The target was holo-[acyl-carrier-protein] synthase from Clostridia: MIIGVGVDTVEISRIEQSIQIEHFIHSVFTEGEIKNEHGNRAEYYATRFACKEAVFKALNRKLDFRTIETLNHEDGSPYVVNRYDVKNILISITTEAGLATAFCVIEN

The starting antibody Fv, numbered sequentially along each chain: VH: EVQLQESGPSLVKPSQTLSLTCSVTGVSIIHLSRNWIRKFPGNKFEYMGYIDHRGFLSYNPSLKSRISFTRDTSKNQFYLKLNSVTTEDTATYYCAIDTAAIWGAGTTVTVSS VL: DVVMTQSPVSLPVSLGDQASISCRSSQSLVDSNGDIDLHWFLQKPGQSPKLLIYKVSILNSGVPDRFSGSGSGTDFTFKISRVEAEDLGVYFCFQSTHEPGTFGGGTKLEIK

Computed backbone of the complex, before any changes:
Amino acid sequence: MIIGVGVDTVEISRIEQSIQIEHFIHSVFTEGEIKNEHGNRAEYYATRFACKEAVFKALNRKLDFRTIETLNHEDGSPYVVNRYDVKNILISITTEAGLATAFCVIEN
Amino acid sequence: EVQLQESGPSLVKPSQTLSLTCSVTGVSIIHLSRNWIRKFPGNKFEYMGYIDHRGFLSYNPSLKSRISFTRDTSKNQFYLKLNSVTTEDTATYYCAIDTAAIWGAGTTVTVSS
Amino acid sequence: DVVMTQSPVSLPVSLGDQASISCRSSQSLVDSNGDIDLHWFLQKPGQSPKLLIYKVSILNSGVPDRFSGSGSGTDFTFKISRVEAEDLGVYFCFQSTHEPGTFGGGTKLEIK
Repeated sequence: MIIGVGVDTVEISRIEQSIQIEHFIHSVFTEGEIKNEHGNRAEYYATRFACKEAVFKALNRKLDFRTIETLNHEDGSPYVVNRYDVKNILISITTEAGLATAFCVIEN
Repeated sequence: EVQLQESGPSLVKPSQTLSLTCSVTGVSIIHLSRNWIRKFPGNKFEYMGYIDHRGFLSYNPSLKSRISFTRDTSKNQFYLKLNSVTTEDTATYYCAIDTAAIWGAGTTVTVSS
Repeated sequence: DVVMTQSPVSLPVSLGDQASISCRSSQSLVDSNGDIDLHWFLQKPGQSPKLLIYKVSILNSGVPDRFSGSGSGTDFTFKISRVEAEDLGVYFCFQSTHEPGTFGGGTKLEIK
């Protein structure tokens, strides 16, 4: 049963500016997300920021962004670490035309 | 290079409203918290509060009835209004971003008749 | 409000000495996530504060490794292993775990 959905789009160039500030990285992203960094740095962090926004909207709860963690399976597909009382948290991410978009579905 | 610059009056009369602008270059403020801090004579800092990246406001309770924060992300600016000032509001006012990680140069505001 | 008590108020040193500054909070700074939002700043005369250490022990970008922070709960320590002339100024602790965020009273590091 779907109980929540969330979507967010983030401009990669704005995240590129923000991640020049190392404190920003450590105040927003989990240590797991930082260790998981791969590919283009600005794109990576833009997708994870979009994931945090999408998950926040889908759960509709007051959550600290550092409690929302998105990592990758061995096959490279993204997943949200499920620390919530829900059956499934599904996530999809894409980048296009300088934007990162994340879409989240919560199933119970 | 990230830079923050405060602008506004250096002298304000008691009972008036203090209005300050923080202008930011080198980084978009849209994803960063926007903070105001002031330093009184005698090296005493007061964290006045913030407006976070989602627009949530947090004001220091000592100021809550007199203070408001706003922003204009299209101008990469954020603003402080402090109503009904007294001589006790004389201080150096700093804007900052990312939970006080980067500070502006500061602007000294004197409240005097 | 959380009261932050710094000691000493003034710390005279010789260049090359170790310096140690204490910061104590009136209540625990450990949040529900286990994070401790205790930070250290330096303000030199005529300058704005600069972030040195955040979250107790993490050095900010560009800060030399002769600076360190430690502590837990309510008791925190900032250390300089070998004081250099550029380190002189006033040091402040700041907690952002509890709203409103609050600063310590400052410690002036100066040449004796």

All structures and binding changes here were predicted by computer, and none was measured.

The first trial swapped VH Arg54 to His in CDR-H2, where the arginine lay against target Phe56. Under this swap, predicted binding was better, and the variant became the incumbent. The histidine kept the Phe56 contact, added packing against target Glu53 and Phe65, and hydrogen-bonded to Glu53. A compact, polar ring probably suited a patch that mixed aromatic side chains with an acid.

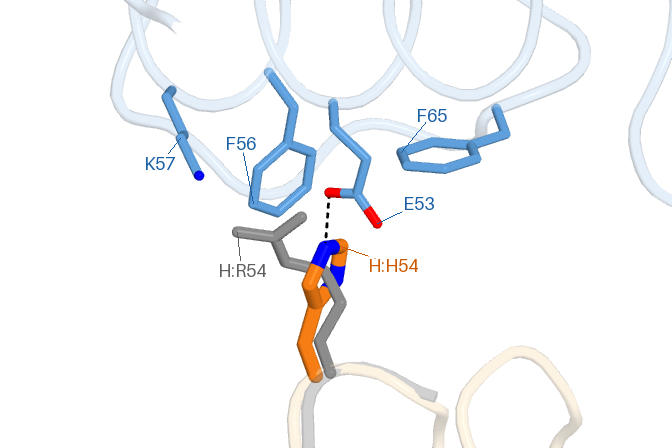
VH Arg54 to His, with the old side chain in gray, the new one in orange, and target Glu53, Phe56, Lys57 and Phe65 in blue. Here and below, any dashes link polar atoms that lie close in one sampled model; a bond that most other predictions lack is treated as absent in the text.

Next came VL Asn33 to Ala in CDR-L1, where the asparagine only grazed target Asp64 and Thr67. The swap was neutral for predicted binding and was not kept. Alanine rested against target Arg66, and VH Phe56 gained contact with the target's own Phe56. The amide had apparently contributed little that needed replacing.

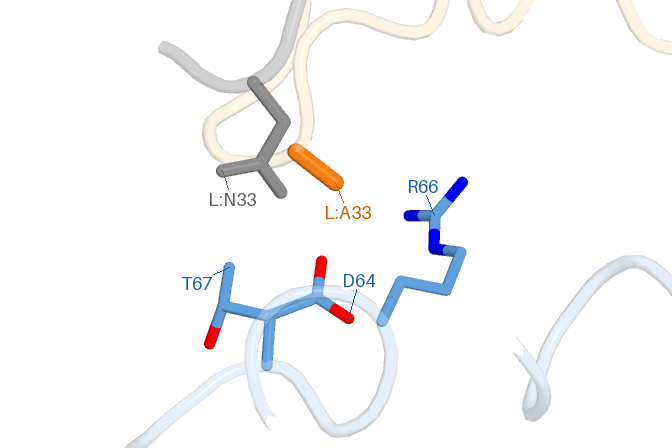
VL Asn33 to Ala beside target Asp64, Arg66 and Thr67.

VH Asp98 to Ile altered a well-connected residue in CDR-H3. The aspartate packed against target His23 and Phe24 and hydrogen-bonded to His23, Ser27 and the backbone of Phe24, while its own backbone also bonded to His23. Were the binder to take on this swap, the predicted result would be a loss of binding, so the incumbent stood. Isoleucine preserved the packing and its backbone bond and reached target Ile21, but it could form no side-chain hydrogen bonds. Extra nonpolar contact seemed a poor exchange for them.

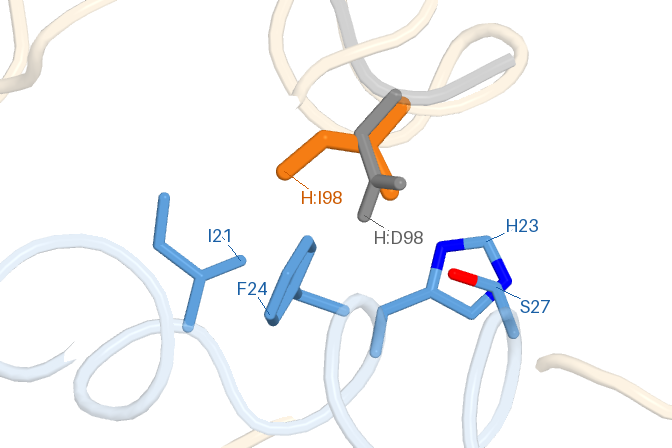
VH Asp98 to Ile among target Ile21, His23, Phe24 and Ser27.

VH Asp98 to Ala cut the same side chain, with its links to target His23, Phe24 and Ser27, back to a methyl group. On the model's reading, this seemed to hurt binding badly, and it was dropped. Of the position's contacts, only the backbone bond to His23 survived. Alanine gave up the packing as well as the side-chain hydrogen bonds, which probably explained the size of the loss.

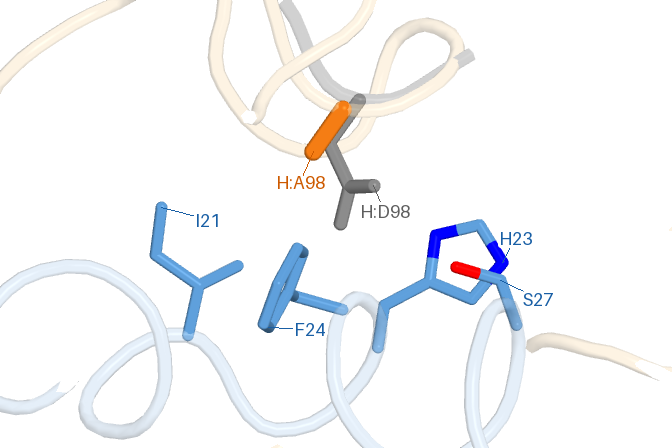
VH Asp98 to Ala with target Ile21, His23, Phe24 and Ser27.

The following trial swapped VL Leu59 to Tyr in CDR-L2, where the leucine had no consistent contact with the target. With tyrosine there, predicted binding was essentially unaffected, and leucine stayed. The larger ring merely brushed target Glu22, suggesting that the position lay too far out for added bulk to matter.

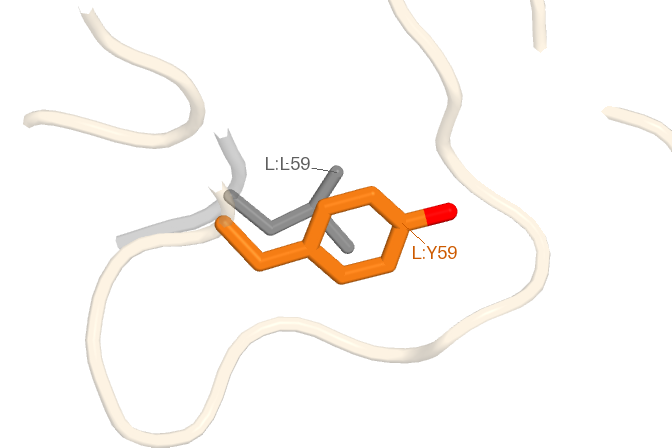
VL Leu59 to Tyr, with no target residue near enough to be drawn.

VH Ser28 to Thr added a methyl group in CDR-H1, where the serine sat against target Arg14 and bonded through its backbone to target Gln17. This was neutral for computed binding and was not carried forward. Threonine reproduced both interactions, and nearby VH His31 gained contact with target Phe24. A bond made by the backbone plausibly left room for either small side chain.

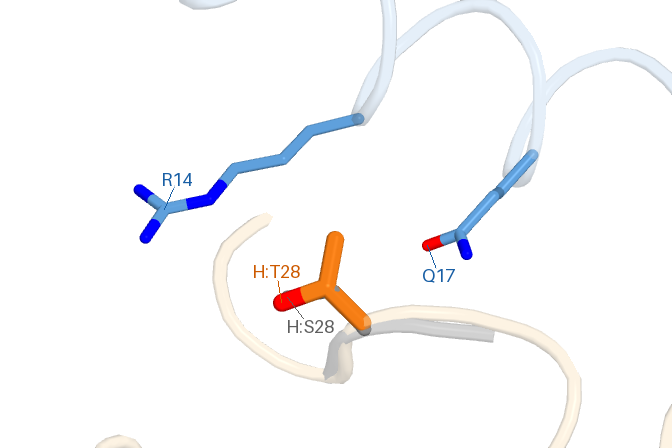
VH Ser28 to Thr next to target Arg14 and Gln17.

In the same loop, VH Ile30 to Leu reshaped a side chain that made only glancing contact with target Arg14 in the incumbent. Were the binder to adopt it, no real change in binding would be expected, and isoleucine remained. Leucine packed more fully against Arg14, but closer contact with that flexible side chain was apparently not enough by itself.

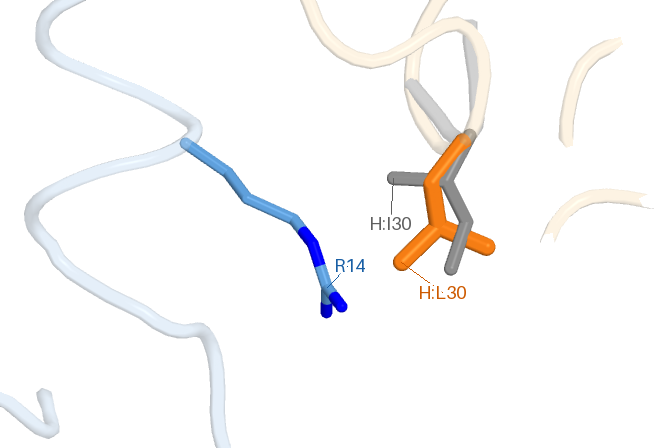
VH Ile30 to Leu beside target Arg14.

VH Asp98 to Ser put a small hydroxyl in place of the carboxylate that engaged target His23, Phe24 and Ser27. The prediction was that this hurt binding, and the aspartate was retained. Serine bonded to His23 through both backbone and side chain, but lost the packing and the bonds to Phe24 and Ser27. Serine and isoleucine each preserved part of the aspartate's role and suffered less than alanine, suggesting that both polar bonding and packing counted here.

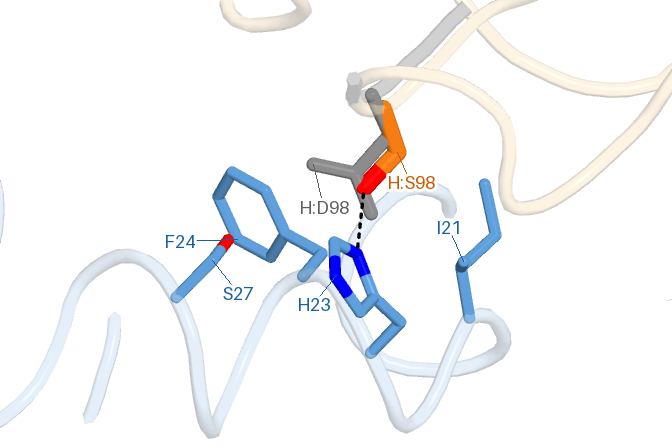
VH Asp98 to Ser among target Ile21, His23, Phe24 and Ser27.

VL Tyr54 to Asn changed a framework residue whose ring lay against target His23 and His26. Under this swap, modelled binding stayed about the same, so the incumbent was unchanged. Asparagine held on to His23 alone, while VL Lys55 and VL Ile58 picked up contact with His26. Those neighbors may have compensated for the missing ring.

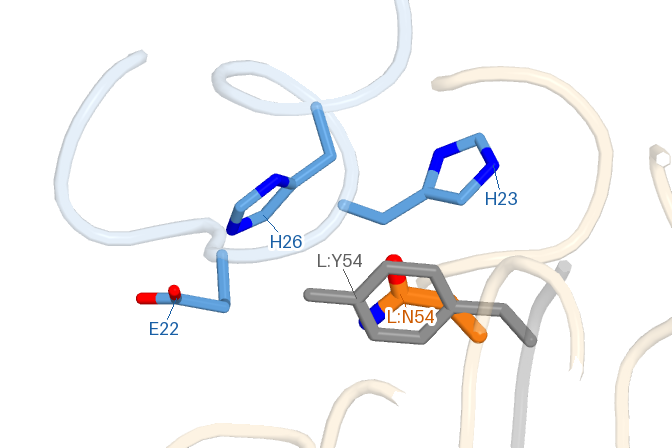
VL Tyr54 to Asn near target Glu22, His23 and His26.

VH Ile97 to Met replaced a branched CDR-H3 residue that only skimmed target Ile21. The swap was unfavorable for predicted binding and was set aside. Methionine made no lasting target contact, and the interface shifted elsewhere. VH Val2 reached target Ile21 and VH His31 reached target Arg14, but VH His53 lost its hydrogen bond to target Glu53, VL Asp37 its salt bridge to target Arg66, and VL Tyr54 its contact with target His26. Such scattered effects suggested that the isoleucine helped position the binding loops.

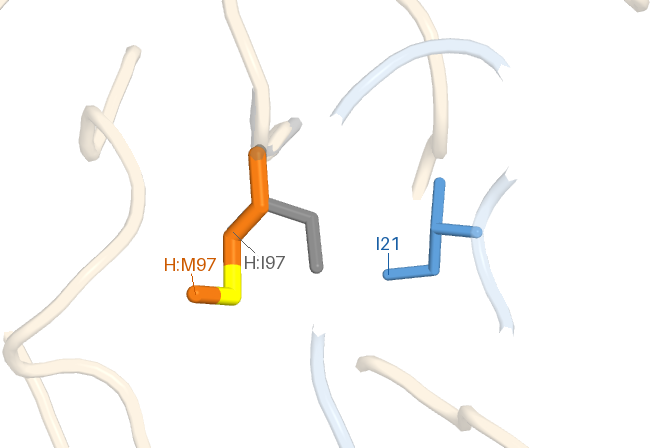
VH Ile97 to Met near target Ile21.

VL Tyr54 to Lys put a flexible, positively charged chain where the ring met target His23 and His26. Were the binder to take this on, the expected result would be a large loss of binding, and tyrosine was kept. The model could not place the variant reliably, so its contacts offered no explanation. Since asparagine had been tolerated, losing the ring was unlikely to be the whole cause. A positive charge beside the histidines and VL Lys55 was one possibility.

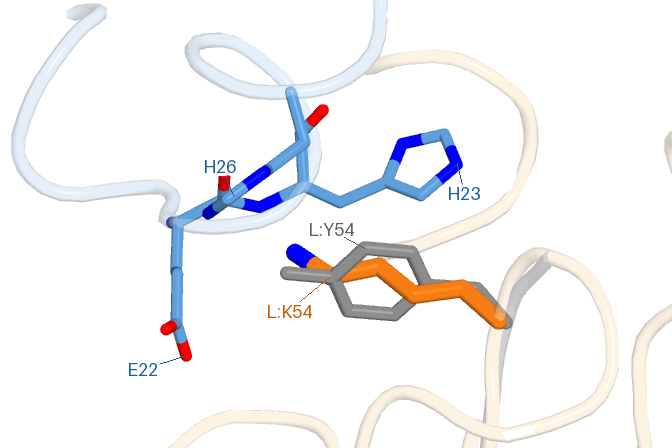
VL Tyr54 to Lys, overlaid on the incumbent's pose, with target Glu22, His23 and His26.

VH Ile97 to Ala shortened the side chain that lightly touched target Ile21. In the computed complex, this seemed to hurt binding, and it was discarded. Alanine did not reach the target consistently, though VH Phe56 gained contact with target Phe56. So little direct contact was lost that it hardly explained the outcome. With methionine also worse, isoleucine's branched shape probably supported the binder's own structure.

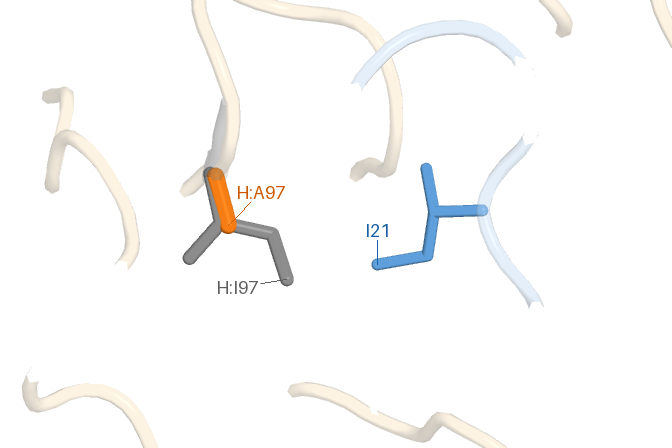
VH Ile97 to Ala near target Ile21.

VH Ile30 to Val trimmed a carbon from the CDR-H1 residue at the edge of target Arg14. Under this swap, predicted binding was better, and the variant became the incumbent. Valine packed against Arg14, and neighboring VH His31 now did so too. Leucine had also reached Arg14 without benefit, so the gain may have come from the shorter side chain letting the loop settle against the target helix.

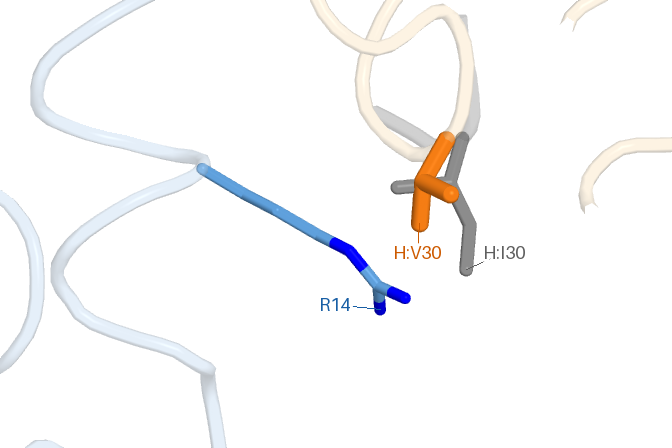
VH Ile30 to Val beside target Arg14.

VL Asp35 to Phe exchanged an acid for an aromatic ring in CDR-L1, where the aspartate formed a salt bridge with target Arg66. The swap was favorable for predicted binding and joined His54 and Val30 of VH in the incumbent. Phenylalanine lay across target Asp64, Arg66 and Thr67. VL Asn33 gained packing against Thr67, and VL Lys55 both touched and hydrogen-bonded to target Ser27. VL Asp31 lost its own salt bridge to Arg66, but VL Asp37 kept one. Broad surface contact probably outweighed salt bridges that were partly redundant.

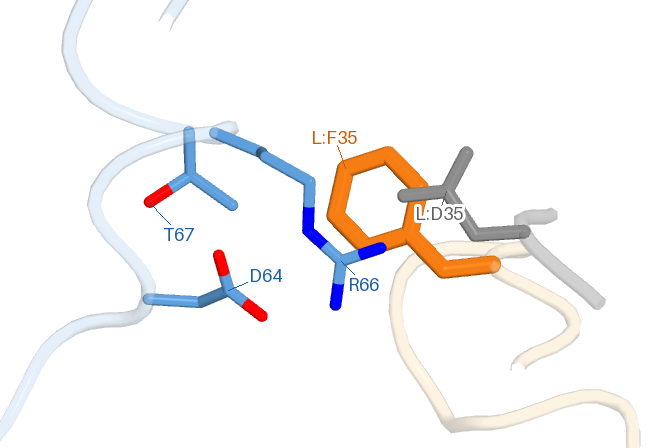
VL Asp35 to Phe with target Asp64, Arg66 and Thr67.

VH Gly26 to Gln added a side chain in CDR-H1, where the glycine's backbone hydrogen-bonded to target Gln20. Were the binder to carry it, predicted binding would hardly change, so glycine stayed. Glutamine made the same backbone bond and nothing more, its side chain apparently finding no partner.

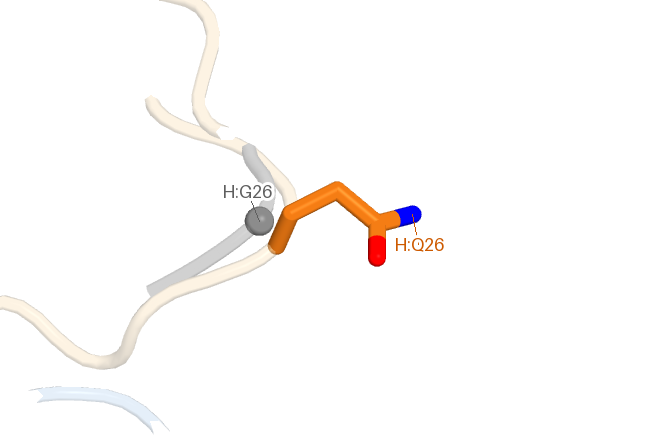
VH Gly26 to Gln, with no target residue near enough to be drawn.

VH Phe56 to Leu removed a CDR-H2 ring that rested against target Lys62. The model suggested that this was binding-neutral, and the incumbent was retained. Leucine had no persistent target contact, while VL Lys55 gained contact with target Arg66. The interaction with Lys62 had probably been worth little.

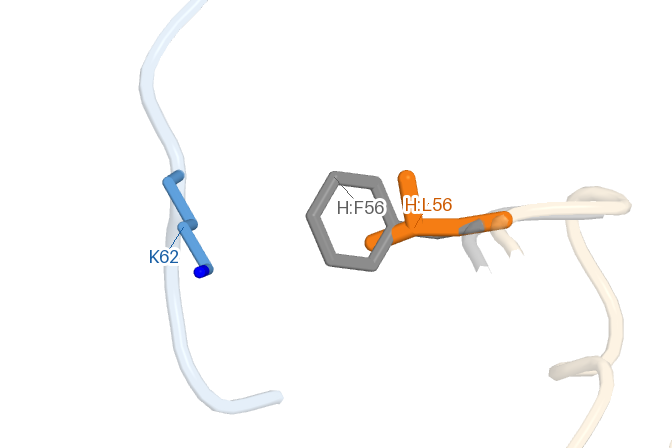
VH Phe56 to Leu beside target Lys62.

The best design combined VH Arg54 to His, VH Ile30 to Val and VL Asp35 to Phe. It was predicted to bind far better than the start, through a confidently modelled interface.

Its sequence was: VH: EVQLQESGPSLVKPSQTLSLTCSVTGVSIVHLSRNWIRKFPGNKFEYMGYIDHHGFLSYNPSLKSRISFTRDTSKNQFYLKLNSVTTEDTATYYCAIDTAAIWGAGTTVTVSS VL: DVVMTQSPVSLPVSLGDQASISCRSSQSLVDSNGFIDLHWFLQKPGQSPKLLIYKVSILNSGVPDRFSGSGSGTDFTFKISRVEAEDLGVYFCFQSTHEPGTFGGGTKLEIK

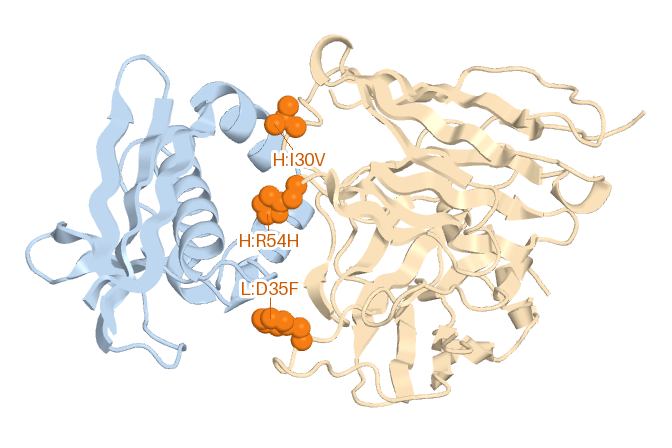
The whole final complex, with the target in pale blue, the binder in pale orange and the changed side chains as orange spheres.

Taken together, the predictions favored aspartate at VH 98, where it both packed against and hydrogen-bonded to target His23 and Phe24. They favored a compact polar ring at VH 54, with VH His53 alongside, for the patch around target Glu53, Phe56 and Phe65. At target Arg14 they preferred a small branched residue at VH 30, next to VH His31, which also met target Ile15 and Phe49. Over target Asp64, Arg66 and Thr67 they preferred an aromatic ring at VL 35, with VL Asp37 still supplying a salt bridge.

The predictions argued against replacing VH Asp98, especially with alanine, against disturbing VH Ile97 despite its slight target contact, and strongly against lysine at VL 54, where uncharged tyrosine or asparagine both served. The swaps tried at VH 26, 28 and 56 and at VL 33 and 59 made little predicted difference.